# Shaping a nanobody against HypA

The target is the hydrogenase maturation factor HypA from Eubacteriales: MHEMGIVLNMIETVEQIAAENHAEKIGSLVLQIGELSTAIPVYMKECFDMAKEQTILEDAELIIEIIPGNGVCQDCGKVYNIVKSNAKCPRCGSRIWECISGRELLIKEIGVYEA

The starting nanobody is: DVQLVESGGGLVQAGGSLRVSCAASGRTSSINSMGWFRQAPGKEREFVAAIFAGSGSTYYADSVKGRFTISRDSAKNTVYLQMNSLKPEDTAVYYCAAITATRDPPKGGLALRLYWGQGTQVTVSS

Structure prediction before any mutation:
């Protein structure tokens, strides 16, 4: 599953960062997912809950922040949300756009509680 | 907040060398570590190297050990990644990352916050 591979890589990254900062237990992990990303938040959460067992993340809460998927119309220059508009410029009707946000898949924050 | 700007990416032949740099600005006094990640087309972003601001300790992914060297110029809040003996497999967008550590008083612990640059392309031709 696409999301399981992403989650396993993410946990490995968090464990590396935690070791470098002498953290023994993780209480929270904030992940930013763009709404134009191929990663599906509900699947990400399911995969995380399975993969975190027996890791320093086993008691961690995964918090997902959705980043709006915005693009710039290549015909008229209007910035608009791609998802809400069904990829059609509300000003000119063009379907040609360039992404300016919404493809993020990034670790934003790791909350470390008590050593 | 911390802002990160990468530079130095480009096209290089296999076996060649390239140095990328990352300048940090903003609230840089809280930076605990800086480092590099990379993302090849169709793959997840992976760790490459990190350096701690205090101790100067360095860490490397196994795939780059002996070929890549991370270093820091603390006077300029800049980190460098010297990449030697480059292989086509090293082709990726290289992202600078900085980690700040702050107290989170409501929870009595630390918040480790990650800041990311926009990336610089490194392409290694065979």
């Amino acid at each position: 599953m696409h999301e399981m591979g992403i989650v396993l890589n993410m946990i490995e990254t968090v464990e590396q960062i935690a070791a470098e900062n002498h953290a023994e237990k993780i209480g929270s992990l904030v992940l930013q997912i763009g709404e134009l990303s191929t990663a599906i938040p509900v699947y990400m959460k399911e995969c995380f809950d399975m993969a975190k067992e027996q890791t320093i993340l086993e008691d961690a809460e995964l918090i997902i922040e959705i980043i709006p998927g915005n693009g710039v119309c290549q015909d008229c220059g209007k910035v608009y949300n791609i998802v809400k508009s069904n990829a059609k410029c509300p000003r000119c009707g063009s379907r040609i756009w360039e992404c300016i946000s919404g493809r993020e898949l990034l670790i934003k924050e790791i909350g470390v509680y008590e050593a | 907040d911390v802002q990160l700007v990468e530079s130095g990416g480009g096209l290089v032949q296999a076996g060649g060398s390239l140095r990328v740099s990352c300048a940090a600005s903003g609230r840089t006094s809280s930076i605990n570590s800086m480092g590099w990640f990379r993302q090849a087309p169709g793959k997840e972003r992976e760790f490459v190297a990190a350096i701690f601001a205090g101790s100067g300790s360095t860490y490397y992914a196994d795939s780059v050990k002996g070929r890549f060297t991370i270093s820091r110029d603390s006077a300029k809040n800049t980190v460098y990644l010297q990449m030697n003996s480059l292989k086509p497999e090293d082709t990726a967008v290289y992202y600078c990352a900085a980690i700040t550590a702050t107290r989170d008083p409501p929870k009595g612990g630390l918040a480790l916050r990650l800041y990311w640059g926009q990336g610089t392309q490194v392409t290694v031709s065979s």

The target site combines a helical face, from I6 to N21, with strand residues G27, S28 and L106 to V112, followed by loop residues Y113 and E114. Every structure and every verdict on binding here is computed, not measured. Numbering is sequential along each chain and follows no antibody scheme.

## 1. What does L112S do in the binder's CDR3 loop?

Predicted affinity falls. Neither the start nor this more polar candidate docks reliably, so contacts cannot explain why. The start remains the working design.

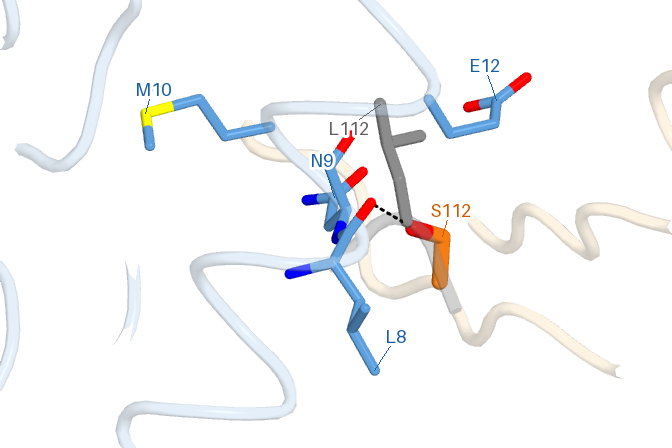
L112S near target L8, N9, M10 and E12, with the old binder overlaid on the new pose (old side chain gray, new orange, target blue). Each close-up shows one of several predicted models, with close polar atoms joined by dashes; only those that persist from model to model count as bonds in the text.

## 2. What if G109L adds a side chain to CDR3?

Predicted affinity rises sharply. A defined pose emerges, with binder L109 against target G111, V112 and Y113. Leucine probably supplies nonpolar surface that glycine lacks. This becomes the working design.

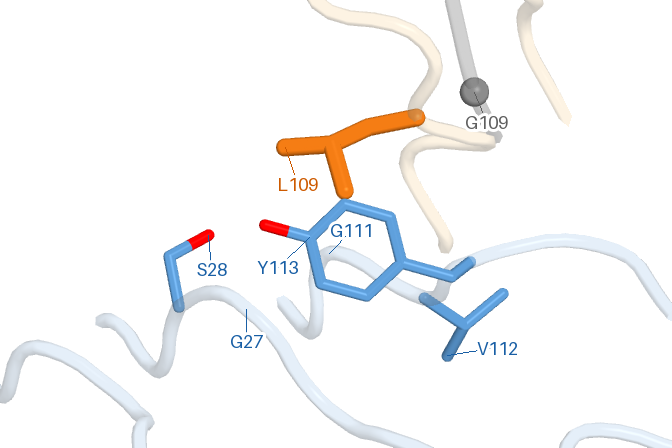
G109L beside target G111, V112 and Y113.

## 3. How does N32Y/Y59K fare in CDR1 and CDR2?

The pair is predicted to destabilize the complex and is dropped. Binder position 32 trades its hydrogen bond to target N21 for packing. Binder Y59 rests on target E20, whereas lysine only grazes Q16 and E20. Either loss could matter.

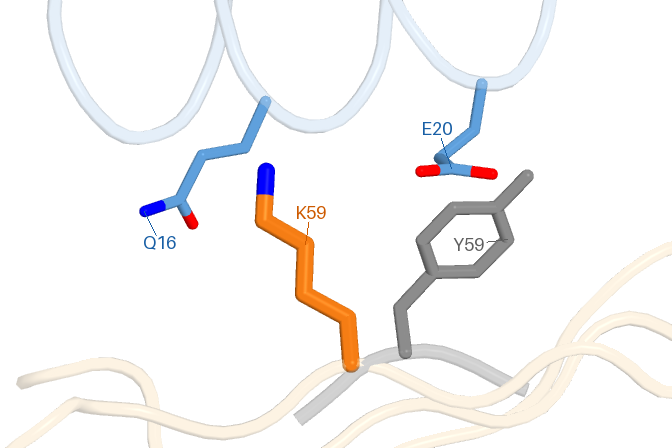
Y59K beside target Q16 and E20.

## 4. What happens with L112N in CDR3?

Predicted affinity decreases steeply. Binder L112 contacts target N21, I110 and V112 and hydrogen-bonds to I110, backbone to backbone. With asparagine, no reliable pose remains. Like the serine result, this suggests a need for nonpolar bulk, and leucine stays.

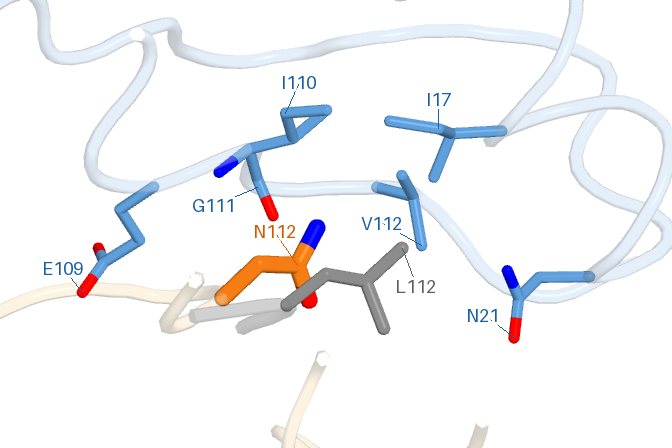
L112N overlaid on the earlier pose, near target N21, I110 and V112.

## 5. How does CDR3 respond to A111I/L114K?

Predicted affinity falls heavily, and the pose becomes uncertain. In the working design, A111 meets target E109, while L114 lies against target I107, K108 and I110. A charge beside those isoleucines may be costly, but the swaps are not tested separately.

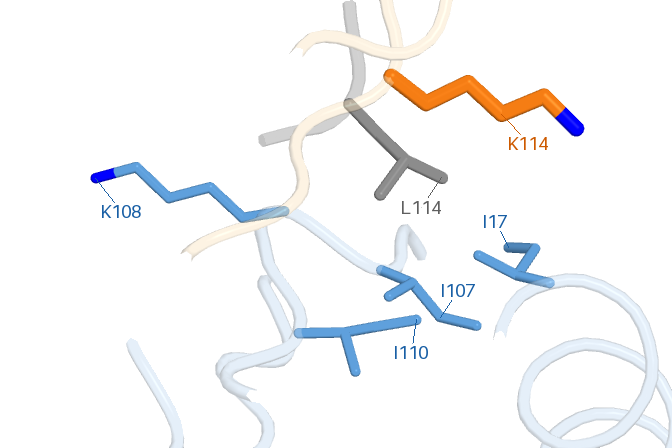
L114K among target I17, I107, K108 and I110.

## 6. What do the aromatic rings of L109Y/L110F change?

Predicted affinity holds about level, so the leucines stay. Both rings preserve the existing contacts along target G111 to E114. Binder Y109 adds a hydrogen bond to target S28, and binder G108 a backbone bond to E114, but binder L112 loses its packing against target I110. Gains and losses may cancel.

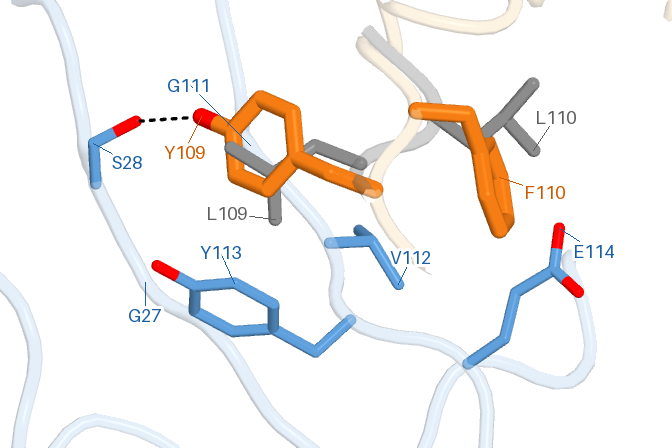
L109Y/L110F beside target S28 and G111 to E114.

## 7. What comes of A111L in CDR3?

Predicted affinity increases greatly, and the swap is kept. Like alanine, leucine contacts target E109, while binder L112 slips off target V112. The longer side chain may cover more of glutamate's nonpolar stem, though the contacts alone do not explain so large a gain.

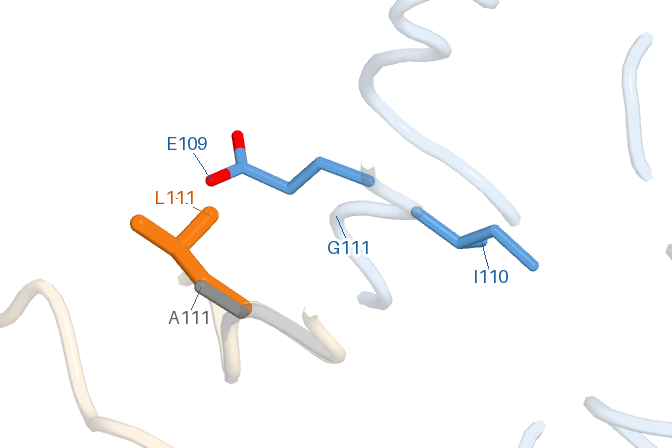
A111L beside target E109, I110 and G111.

## 8. What if R103I/L110K relocates a positive charge within CDR3?

Predicted affinity decreases, and the working design stands. Binder R103 forms a salt bridge with target E114, whereas isoleucine finds no lasting partner. Binder K110 makes its own bridge to E114 and keeps leucine's contacts, yet this apparently does not compensate.

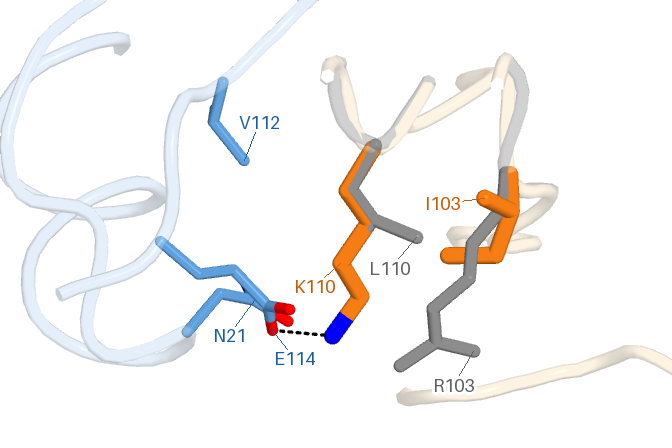
R103I/L110K near target N21, V112 and E114.

## 9. What does L109G do now that binder L111 is present?

The reversal is predicted to destabilize the complex severely. Leucine's packing across target G111, V112 and Y113 shrinks to a faint touch on V112, and binder F52 leaves target N21. The leucine still seems necessary and is retained.

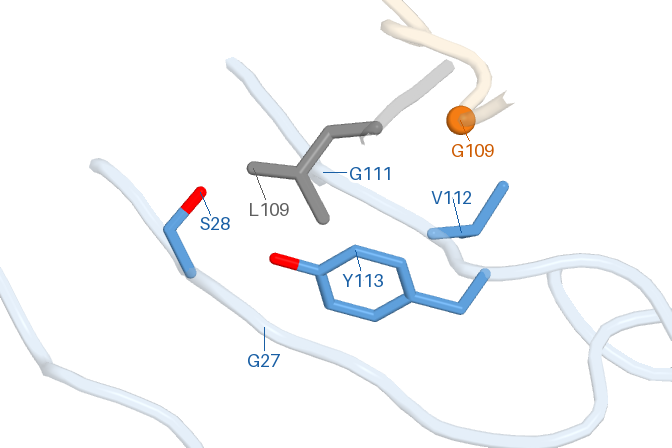
L109G beside target G111, V112 and Y113.

## 10. And the combination R103Y/L109G?

Predicted affinity again falls steeply, this time without a dependable pose. The candidate removes both the charge that pairs with target E114 and the leucine covering target G111 to Y113. Glycine alone is already costly, so tyrosine's share is unclear.

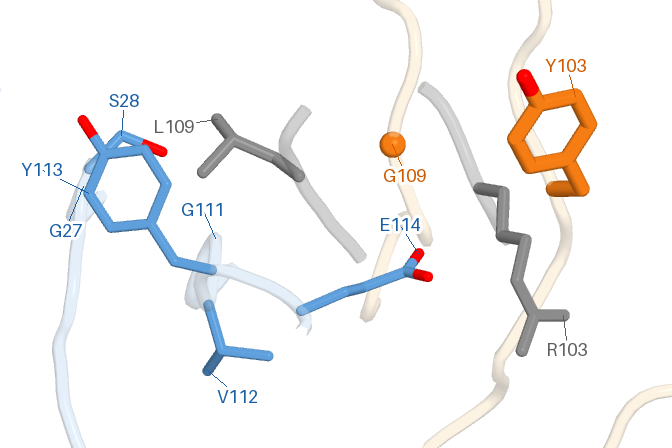
R103Y/L109G overlaid on the earlier pose, near target G111 to E114.

## 11. Where does L110V/L111E take CDR3?

Predicted affinity decreases greatly, and the binder sits differently. Its position 110 moves from target V112 and E114 to T13 and I107, and its position 111 from target E109 to L106. Repulsion between the new glutamate and target E109 may contribute. Neither swap is kept.

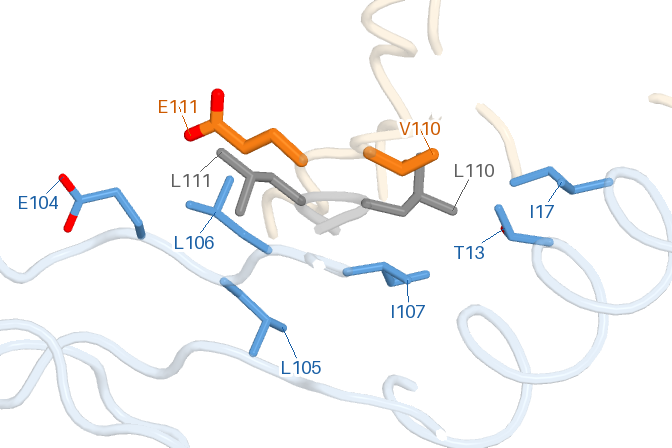
L110V/L111E near target T13, L106 and I107, with the old binder overlaid on the new pose.

## 12. What follows from N32L/L114N in CDR1 and CDR3?

The pair is predicted to destabilize the complex strongly and is discarded. Binder position 32 loses its hydrogen bond to target N21. Binder N114 keeps the backbone bond to target K108 and adds a bond to I107's backbone, but gives up leucine's packing against I107, K108 and I110. Binder F37 and E44 also lose their helix contacts. Polar bonding seems a poor substitute here.

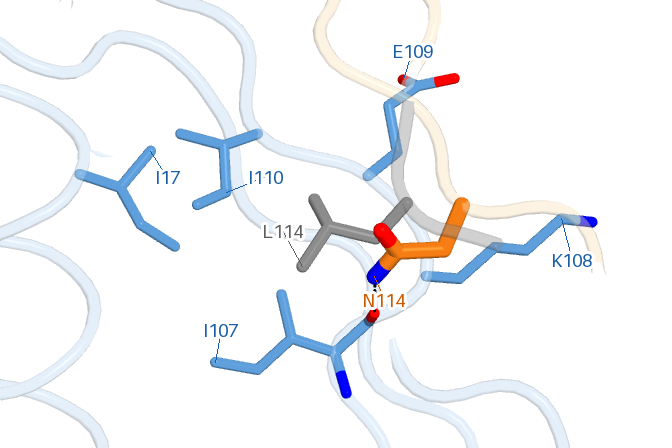
L114N beside target I107, K108 and I110.

## 13. How about N32M/F52Y in CDR1 and CDR2?

Predicted affinity rises, and both swaps join the working design. Binder Y52 keeps phenylalanine's packing against target E20 and N21 and adds hydrogen bonds to them, while binder M32 only brushes N21, losing asparagine's bond. Elsewhere, binder R113 gains contact with target K108, and binder L112 leaves N21. The new hydroxyl is a plausible cause, but no candidate isolates it.

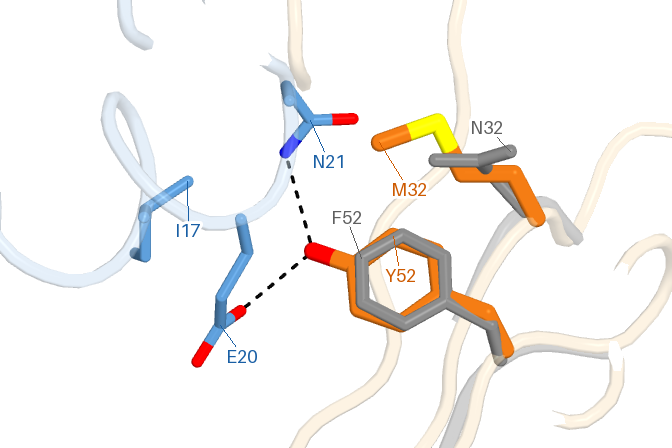
N32M/F52Y beside target I17, E20 and N21.

## 14. What does R103I do alone?

Predicted affinity falls, so arginine stays. Its packing and salt bridge with target E114 vanish, and isoleucine makes no consistent contact. This single swap suggests that the charge pair contributes.

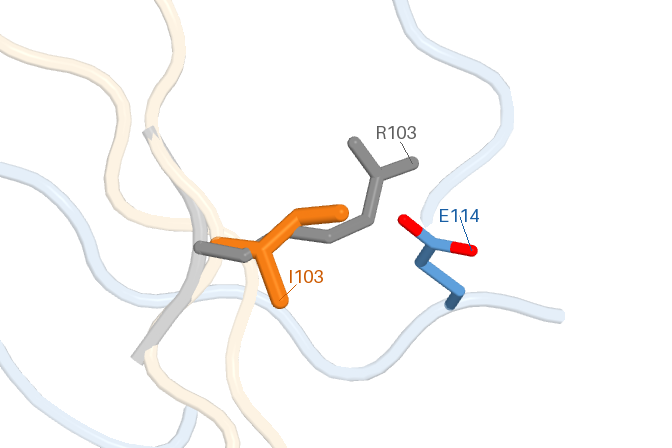
R103I near target E114.

## 15. What if L109V shortens the side chain?

Predicted affinity decreases sharply, and leucine remains. Valine touches target Y113 but loses G111 and V112, and binder Y52 loses its hydrogen bonds to target E20 and N21. Reach appears to matter as well as nonpolar character.

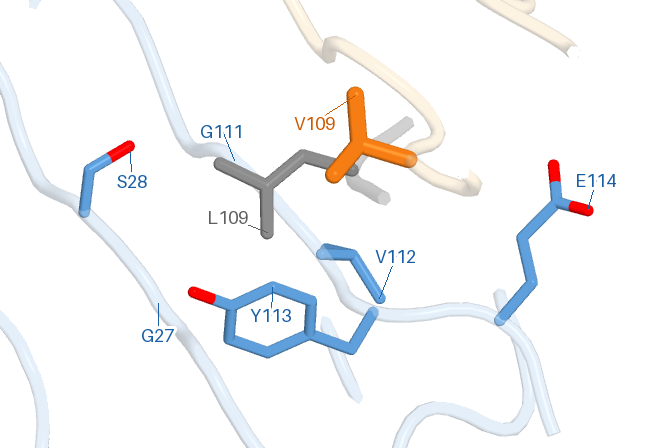
L109V beside target G111, V112 and Y113.

## 16. How does R103L/L111F play out in CDR3?

It is predicted to destabilize the complex greatly and is set aside. The salt bridge to target E114 disappears. Binder F111 contacts target G111 as well as E109, while binder L109 loses G111 and V112. The ring may crowd that leucine, compounding the loss of charge.

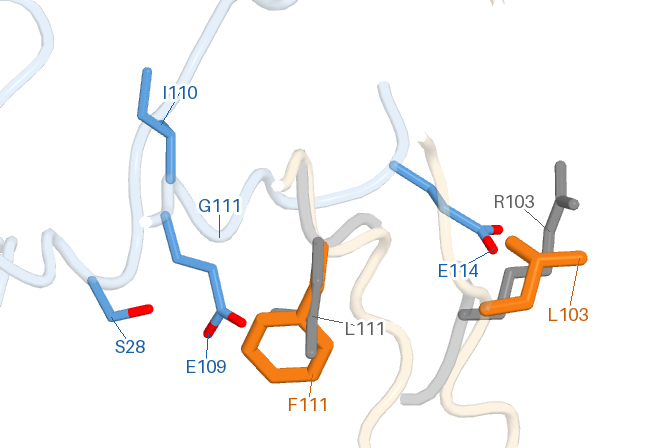
R103L/L111F near target E109, G111 and E114.

## 17. What happens when L110I moves a branch point?

Predicted affinity is essentially unchanged, and leucine is retained. Isoleucine stops packing against target V112 but keeps the backbone bond to it and the contact with E114, which may be what matters here.

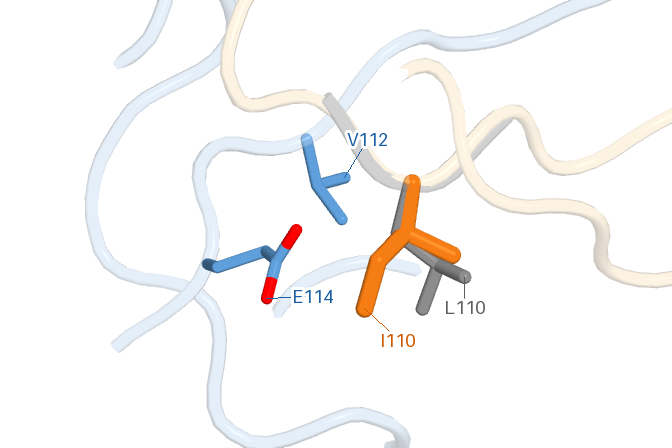
L110I beside target V112 and E114.

## What the predictions favor

The best design carries N32M/F52Y/G109L/A111L and has far higher predicted affinity than the start: DVQLVESGGGLVQAGGSLRVSCAASGRTSSIMSMGWFRQAPGKEREFVAAIYAGSGSTYYADSVKGRFTISRDSAKNTVYLQMNSLKPEDTAVYYCAAITATRDPPKGLLLLRLYWGQGTQVTVSS

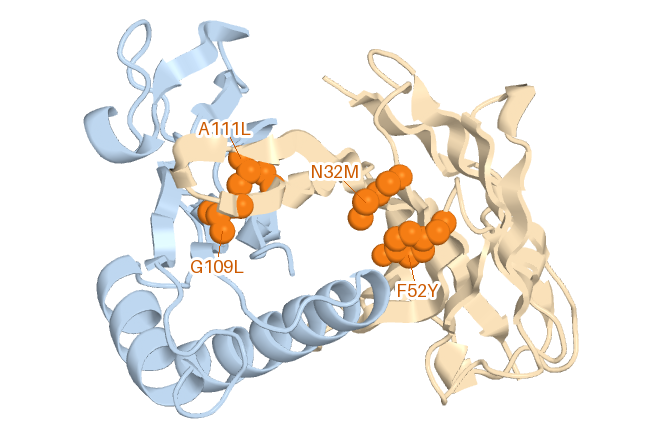
The final complex, with the target pale blue, the binder pale orange and the changed side chains as orange spheres.

The predictions favor a leucine-rich CDR3 running along the target strand, with binder L110, L112 and L114 making backbone bonds to target V112, I110 and K108. Binder position 109 needs reach: leucine serves, as does tyrosine alongside F110. Leucine is preferred at binder 111, while 110 also tolerates isoleucine.

Around this core, the models favor binder R103 paired with target E114, and binder Y52, introduced with M32, bonding to target E20 and N21. Binder Y59, I99 and framework residues F37, E44, R45 and F47 cover the helix.

The binder swaps to avoid are glycine or valine at 109, small polar residues at 112, and loss of arginine at 103. Polar or charged residues at 114 and glutamate or phenylalanine at 111 also look unfavorable, though that evidence comes only from paired swaps.